# Mutations in a minibinder against a Bacillota motility protein

The target is a motility protein from Bacillota.

Target sequence: MKKLPSSEILSISNLILMETTGLAMAKAGVNVITDEQLKAQAKSGITAGEMRIKGLQQFIIENNVIHQEDEGGSTYE

Starting binder sequence: SEEAAVKIVKMALSILISPLKELLAATGDPEVESLLETAQDLMDIVSEDGPTDESYVQLVDFMDKIMEKFIEFMASQ

In silico complex, binder last:
Amino acid sequence: MKKLPSSEILSISNLILMETTGLAMAKAGVNVITDEQLKAQAKSGITAGEMRIKGLQQFIIENNVIHQEDEGGSTYE
Amino acid sequence: SEEAAVKIVKMALSILISPLKELLAATGDPEVESLLETAQDLMDIVSEDGPTDESYVQLVDFMDKIMEKFIEFMASQ
């Protein structure tokens, strides 16, 4: 991966924001579900969402390569 | 409590408006515009009826769709 521009860093940040916000919303909503079968399915979906967020966090750690490395290269085209 | 869940869900939907507007501006994708309308509709539904078994399913579906669109945008960069 050569270099990530600032706009892509902001997009990755927005992705994490959307995922964590969605998880908080899902957790708040599951507490008021009345049908027990739906609640169990919802809890399974929340677990899957937590795993997905952990994967995104790991992806960002492994790919957070742009800091101040402005090498003057591929961005000219 | 149900009232706390309503506040959390409304706040979460409100937080997602700005990332969706940024995505719409970057893509011009009418499906993203439709998702912005869906976010407002869900805020109205939750405000009037509170989170319910049905609106919970709609919230999950909404989150799946916005994540799909955002990932598509990132892949297109």
């Amino acid at each position: 991966m050569k270099k990530l521009p600032s706009s892509e860093i902001l997009s990755i940040s927005n992705l994490i924001l959307m995922e964590t916000t969605g998880l908080a919303m899902a957790k708040a909503g599951v507490n008021v579900i009345t049908d027990e079968q739906l609640k169990a399915q919802a809890k399974s979906g929340i677990t899957a969402g937590e795993m997905r967020i952990k994967g995104l966090q790991q992806f960002i750690i492994e790919n957070n390569v742009i800091h101040q490395e402005d090498e003057g290269g591929s961005t000219y085209e | 409590s149900e009232e706390a869940a309503v506040k959390i869900v409304k706040m979460a939907l409100s937080i997602l408006i700005s990332p969706l507007k940024e995505l719409l501006a970057a893509t011009g994708d009418p499906e993203v515009e439709s998702l912005l309308e869906t976010a407002q509709d869900l805020m109205d539904i939750v405000s009037e009826d509170g989170p319910t078994d049905e609106s919970y399913v709609q919230l999950v579906d909404f989150m799946d769709k916005i994540m799909e669109k955002f990932i598509e945008f990132m892949a297109s960069q």

All structures and binding effects described here are computed, not measured.

## The binder's tail and helix 3

Trial 1 mutates binder glutamine 77 to tyrosine. The variant's predicted affinity is about the same as that of the parent, meaning the best design so far. Neither side chain keeps a lasting contact with the target from this terminal position, which probably explains the indifference. Gln77 stays.

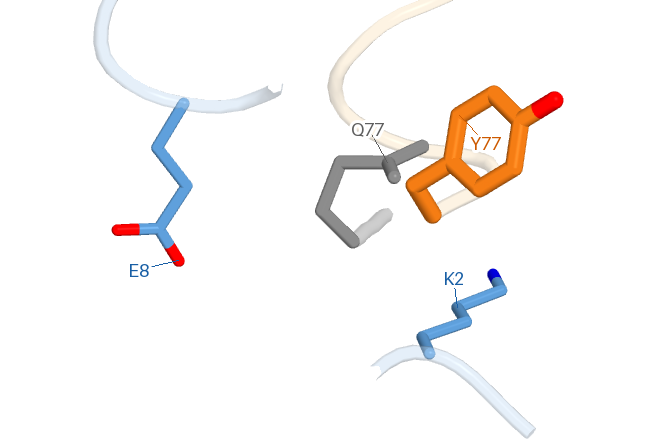
Glutamine 77 to tyrosine, with the old side chain in gray, the new one in orange, and target Lys2 and Glu8 in blue. Each close-up shows one of several predicted models, with close polar atoms joined by dashes; only those that persist from model to model count as bonds in the text.

Trial 2 changes methionine 67 to asparagine, in binder helix 3. Should this mutation be made, recognition of the target is expected to deteriorate. Met67 lies against target Leu15, Met18 and Glu19, whereas the variant cannot be placed reliably. A short polar side chain may cover this patch poorly, and the parent is kept.

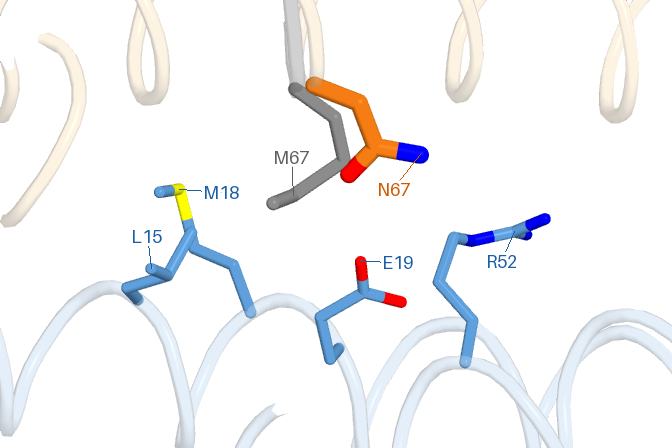
Methionine 67 to asparagine, overlaid on the parent's pose, with target Leu15, Met18, Glu19 and Arg52.

Trial 3 takes methionine 67 to arginine. Following this mutation, the target is predicted to be bound far better than by the parent. Arg67 still touches target Met18 and forms a salt bridge with target Glu19. That charge pairing seems to outweigh both its closeness to the like charge of target Arg52 and binder Phe70's loss of contact with target Ser11 and Leu15. Arg67 is carried forward.

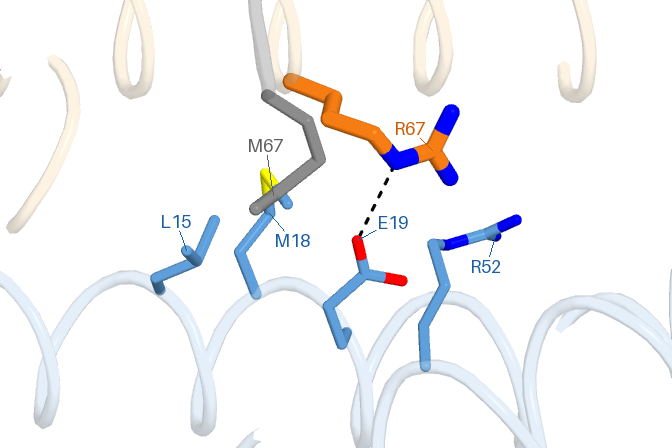
Methionine 67 to arginine, with target Leu15, Met18, Glu19 and Arg52.

Trial 4 changes isoleucine 66 to alanine, also in helix 3. With alanine in place, modelled binding is about the same as for the parent. Ile66 rests on target Met18, which Ala66 only grazes, so this hydrophobic contact appears to contribute little. The parent keeps Ile66.

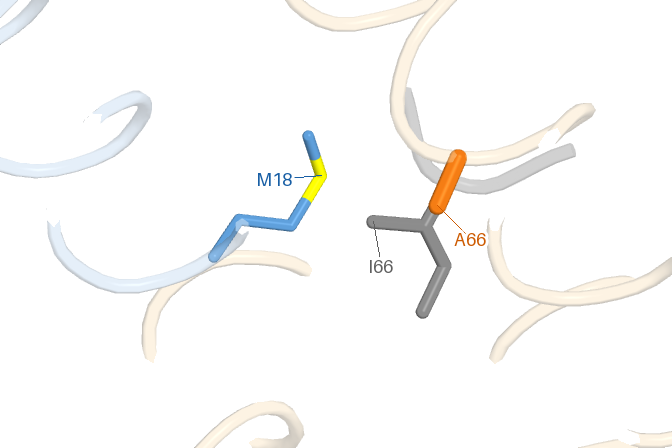
Isoleucine 66 to alanine, beside target Met18.

Trial 5 mutates arginine 67 to leucine. The variant's computed affinity is far lower than the parent's. Leu67 touches target Met18 and Glu19 but has no charge to offer the glutamate. The likely cost is the salt bridge, which nonpolar contact does not seem to replace. Arg67 stays.

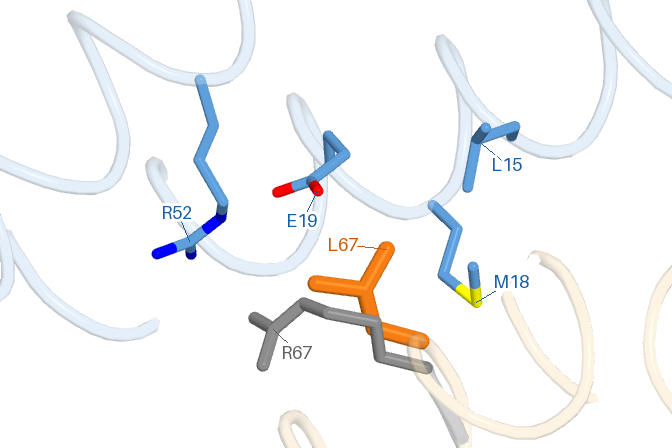
Arginine 67 to leucine, with target Leu15, Met18, Glu19 and Arg52.

Trial 6 changes phenylalanine 70 to leucine, a turn further along helix 3. Should this swap be made, recognition is predicted to continue essentially unaltered. Phe70 contacts target Asn14 and Met18, while Leu70 contacts target Leu15 and Met18. An aliphatic side chain apparently serves as well as the ring here. With no clear gain, Phe70 remains.

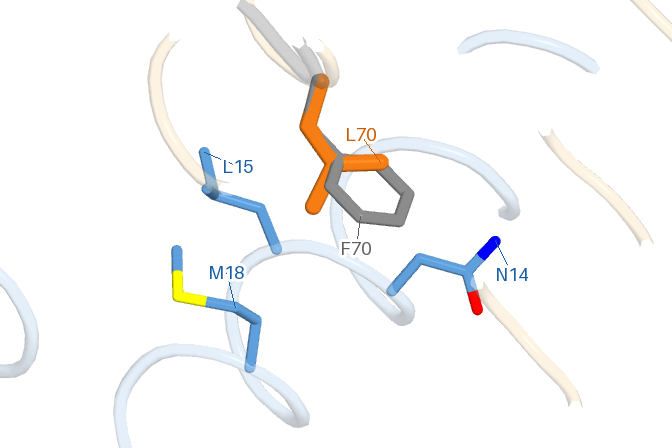
Phenylalanine 70 to leucine, with target Asn14, Leu15 and Met18.

Trial 7 takes isoleucine 66 to aspartate. Following this mutation, the target is expected to be bound far worse than by the parent. Ile66 touches target Met18, but the variant has no trustworthy bound structure to compare. Since alanine is tolerated, the trouble is probably a charge placed beside a nonpolar methionine, more than any loss of bulk. Ile66 is retained.

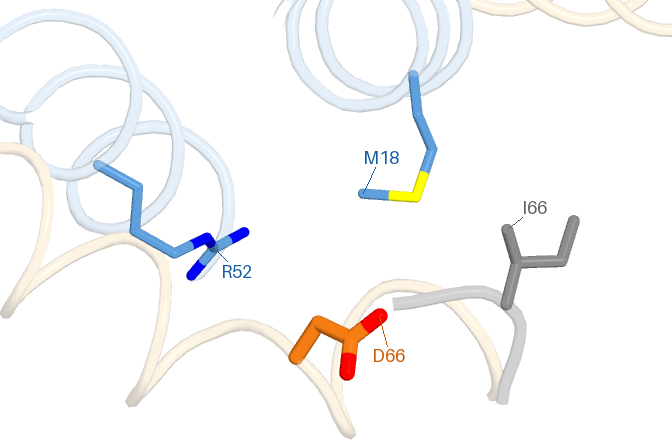
Isoleucine 66 to aspartate, overlaid on the parent's pose, with target Met18 and Arg52.

## The target's loop and the surface around its Met18

Trial 8 changes aspartate 53 to glutamate, at the start of binder helix 3. With glutamate in place, predicted binding is far weaker than for the parent. Asp53 hydrogen bonds to the backbone of target loop residues Thr34 and Asp35 and to the Thr34 side chain, while nestling against target Ile33, Thr34 and Leu38. Glu53 keeps those hydrogen bonds and loses only the packing on Thr34, and binder Ala12 gains contact with target Thr21. These small differences do not explain so large a drop, though the longer side chain may fit with strain. Asp53 stays.

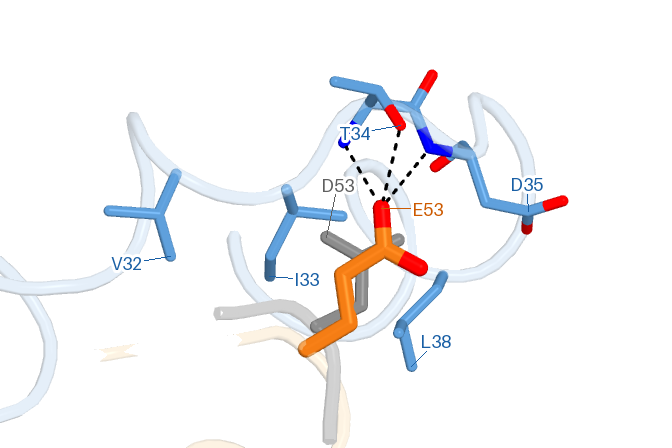
Aspartate 53 to glutamate, with target Val32, Ile33, Thr34, Asp35 and Leu38.

Trial 9 mutates proline 19 to glutamine, in binder helix 1. The variant's modelled affinity is higher than the parent's. Pro19 only brushes target Asn14 and Leu17, whereas Gln19 hydrogen bonds to the Asn14 backbone and lies against target Leu17 and Met18. Target Asn14 meanwhile loses its hydrogen bond with binder Glu22 and its contact with binder Phe70. Glutamine's reach seems to more than repay those losses, and removing a proline may also steady the helix. Gln19 joins Arg67 in the parent.

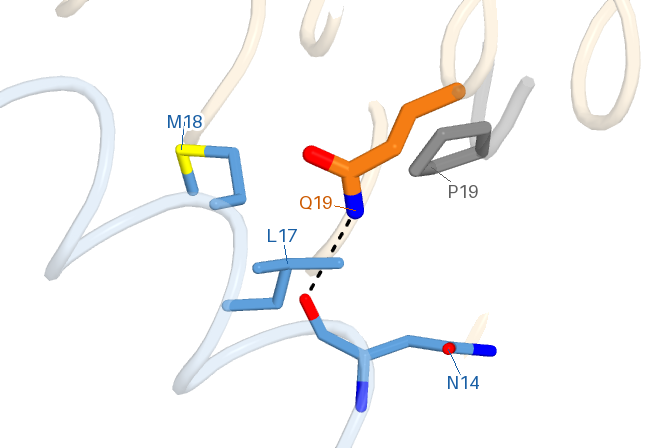
Proline 19 to glutamine, with target Asn14, Leu17 and Met18.

Trial 10 changes phenylalanine 70 to glutamine. Should this mutation be made, recognition is expected to deteriorate sharply. Phe70 leans on target Met18 in this parent, and the variant's placement is uncertain. Taken with the tolerance for leucine, this suggests that the position needs a hydrophobic side chain. Phe70 is kept.

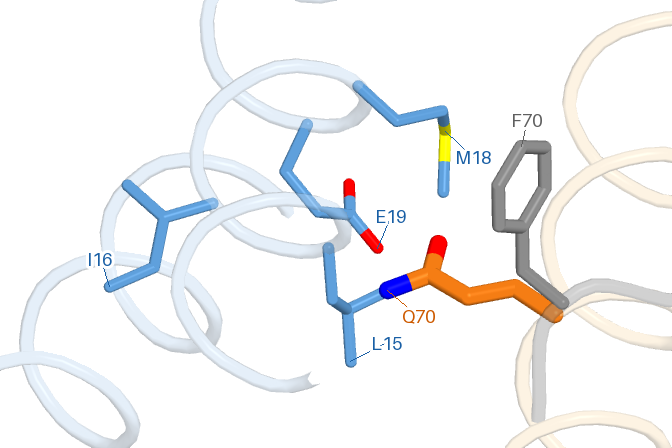
Phenylalanine 70 to glutamine, overlaid on the parent's pose, with target Leu15, Ile16, Met18 and Glu19.

Trial 11 takes arginine 67 to tyrosine. Following this change, the target is predicted to be bound far worse than by the parent. Tyr67 covers target Leu15, Met18 and Glu19, but the salt bridge disappears and binder Met63 loses touch with target Met18. Even a large ring appears to be no substitute for the positive charge, and Arg67 remains.

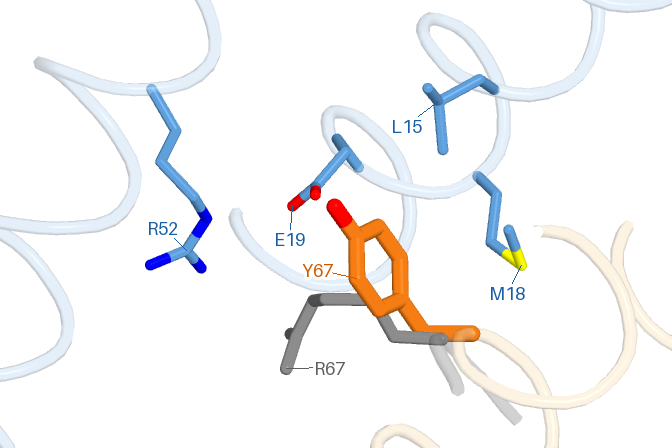
Arginine 67 to tyrosine, with target Leu15, Met18, Glu19 and Arg52.

Trial 12 changes binder glutamine 19 to serine. With serine in place, computed binding is weaker than for the parent. Ser19 makes no persistent contact, giving up the hydrogen bond to target Asn14 and the packing against target Leu17 and Met18. Serine can donate a hydrogen bond too, but is probably too short to do so here. Gln19 stays.

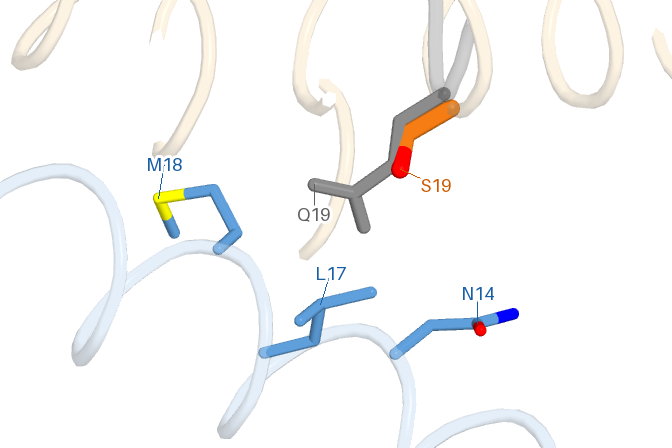
Glutamine 19 to serine, with target Asn14, Leu17 and Met18.

Trial 13 mutates arginine 67 to asparagine. The variant's predicted affinity is far below the parent's. Asn67 hardly reaches target Glu19 and Arg52, and binder Met63 again parts from target Met18. Being both short and neutral, asparagine seems to forfeit packing along with the salt bridge. Arg67 is retained.

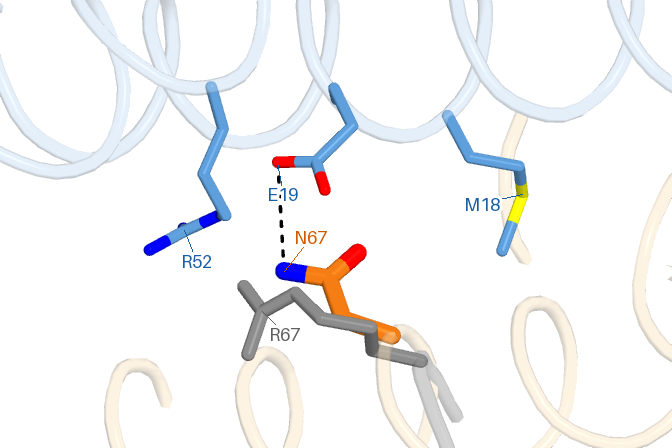
Arginine 67 to asparagine, with target Met18, Glu19 and Arg52.

## The target's loop and the surface around its Met25

Trial 14 changes aspartate 53 to tyrosine. Should this mutation be made, recognition is predicted to deteriorate greatly. No dependable bound arrangement emerges for the variant. A bulky ring presumably cannot reproduce the compact carboxylate's hydrogen bonds to target Thr34 and Asp35. The parent is unchanged.

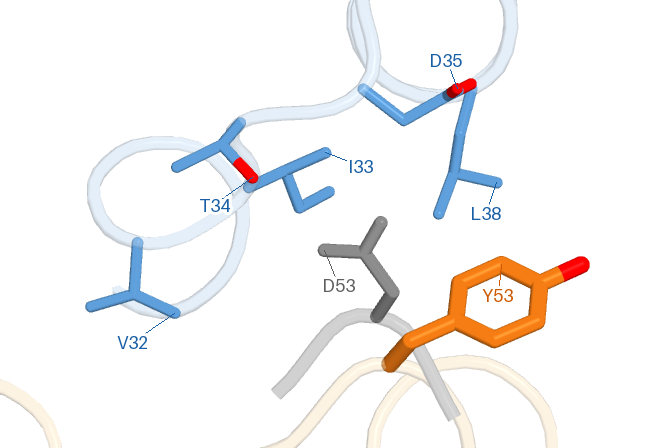
Aspartate 53 to tyrosine, with target Val32, Ile33, Thr34, Asp35 and Leu38.

Trial 15 takes aspartate 53 to methionine. Following this mutation, the target is expected to be bound far worse than by the parent. This variant's position on the target is also unresolved. Methionine might suit target Ile33 and Leu38, but it is a poor hydrogen bond acceptor and probably leaves the loop backbone without a partner. Asp53 stays.

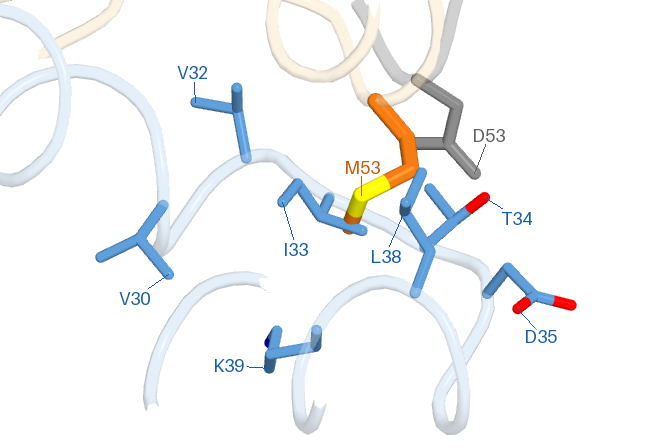
Aspartate 53 to methionine, overlaid on the parent's pose, with target residues including Ile33, Thr34, Asp35 and Leu38.

Trial 16 changes alanine 12 to glutamine, in binder helix 1. With glutamine in place, modelled binding is about the same as for the parent. Ala12 touches target Met25, and Gln12 adds target Thr21 and Ala24. However, binder Ile15 loses contact with Thr21 and binder Met63 with Met25, so the gains and losses may cancel. Ala12 is kept.

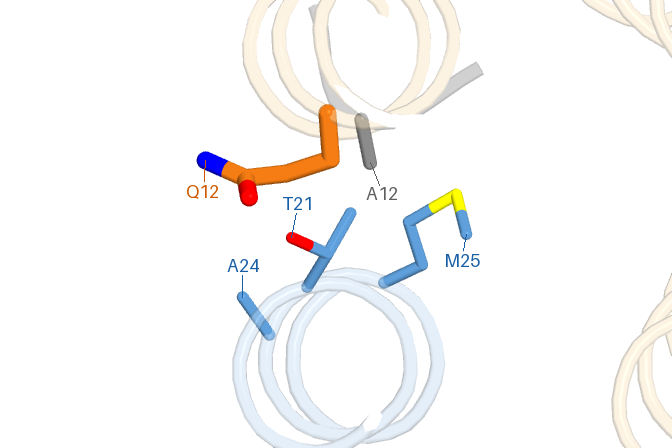
Alanine 12 to glutamine, with target Thr21, Ala24 and Met25.

Trial 17 mutates aspartate 53 to proline. The variant's computed affinity is far lower than the parent's. Pro53 merely skims target Val32 and Leu38 and makes none of aspartate's hydrogen bonds. Losing the close fit to the loop is the likely cause, and Asp53 remains.

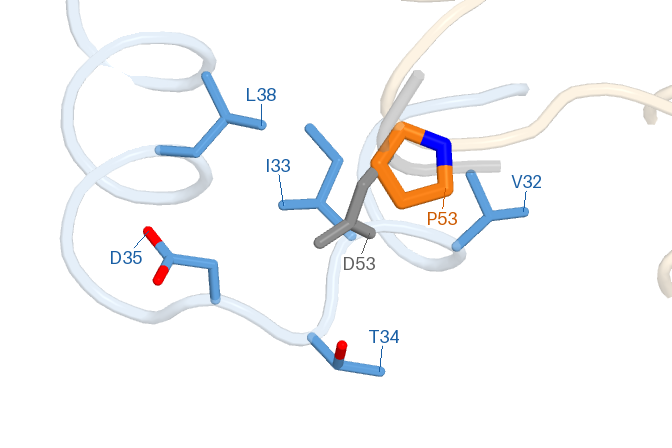
Aspartate 53 to proline, with target Val32, Ile33, Thr34, Asp35 and Leu38.

Trial 18 changes methionine 63 to histidine, in binder helix 3. Should this mutation be made, recognition is predicted to improve. Met63 sits against target Met18, Gly22 and Met25. His63 trades the Met25 contact for target Glu19 and adds a hydrogen bond to the Met18 backbone. Binder Arg67 stops packing against Glu19 but keeps its salt bridge. The gain plausibly comes from a ring that can both lie over the small glycine and donate a hydrogen bond. His63 is carried forward with Gln19 and Arg67.

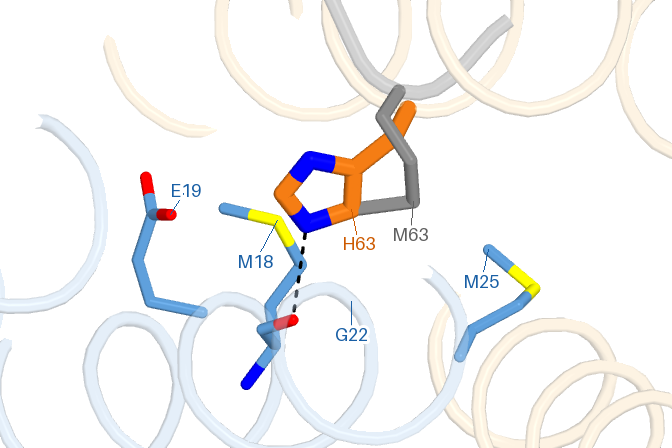
Methionine 63 to histidine, with target Met18, Glu19, Gly22 and Met25.

Trial 19 takes aspartate 53 to tyrosine, now in the parent carrying His63. Following this mutation, the target is predicted to be bound far worse than by that parent. Tyr53 touches target Ile33 and Leu38 but forms no hydrogen bonds to the loop. Binder Tyr56 also loses its hydrogen bond to the backbone of target Ala26, and binder Val57 comes away from Leu38, suggesting that the ring disturbs its neighbours. Asp53 stays.

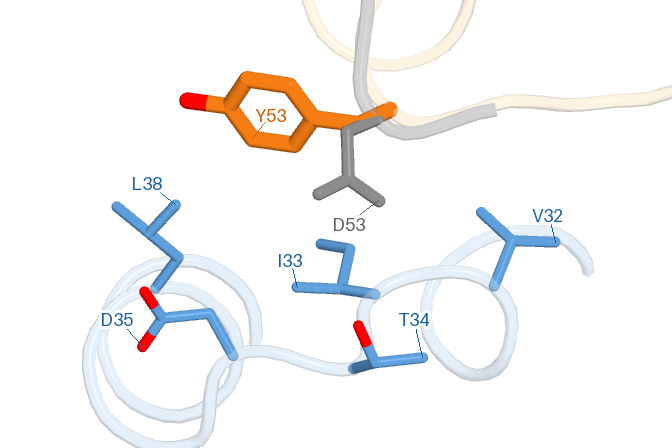
Aspartate 53 to tyrosine, beside target Val32, Ile33, Thr34, Asp35 and Leu38.

## The whole interface

The best design overall comes from trial 18 and combines proline 19 to glutamine, methionine 63 to histidine and methionine 67 to arginine. Its interface is modelled with confidence, and its predicted binding is far better than that of the starting design.

Final binder sequence: SEEAAVKIVKMALSILISQLKELLAATGDPEVESLLETAQDLMDIVSEDGPTDESYVQLVDFHDKIREKFIEFMASQ

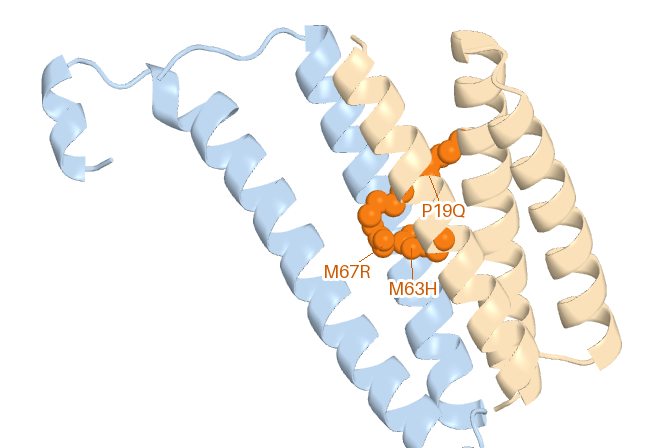
The final complex, with the target in pale blue, the binder in pale orange, and side chains that differ from the start as orange spheres.

The predictions favor a binder that covers the target's nonpolar surface around Met18 and Met25 and adds closely fitted polar contacts. Binder position 53 calls for aspartate against the target's Thr34 and Asp35 loop, where even glutamate falls far short. Position 67 does best with arginine, long and positive, opposite target Glu19. Glutamine at 19 and histidine at 63 are favored, probably because each combines packing with a hydrogen bond to the target's backbone. Position 70 suits a hydrophobic residue, either phenylalanine or leucine. Binder Tyr56, Val57 and Met74 and much of helix 1's nonpolar face also line the modelled interface, though their preferences are untested.

The predictions argue against replacing binder Asp53, putting a neutral residue at 67, shortening 19 to serine, or introducing aspartate at 66 or glutamine at 70 beside target Met18. Alanine at 66, glutamine at 12 and tyrosine at 77 are tolerated, but bring no clear gain in predicted binding.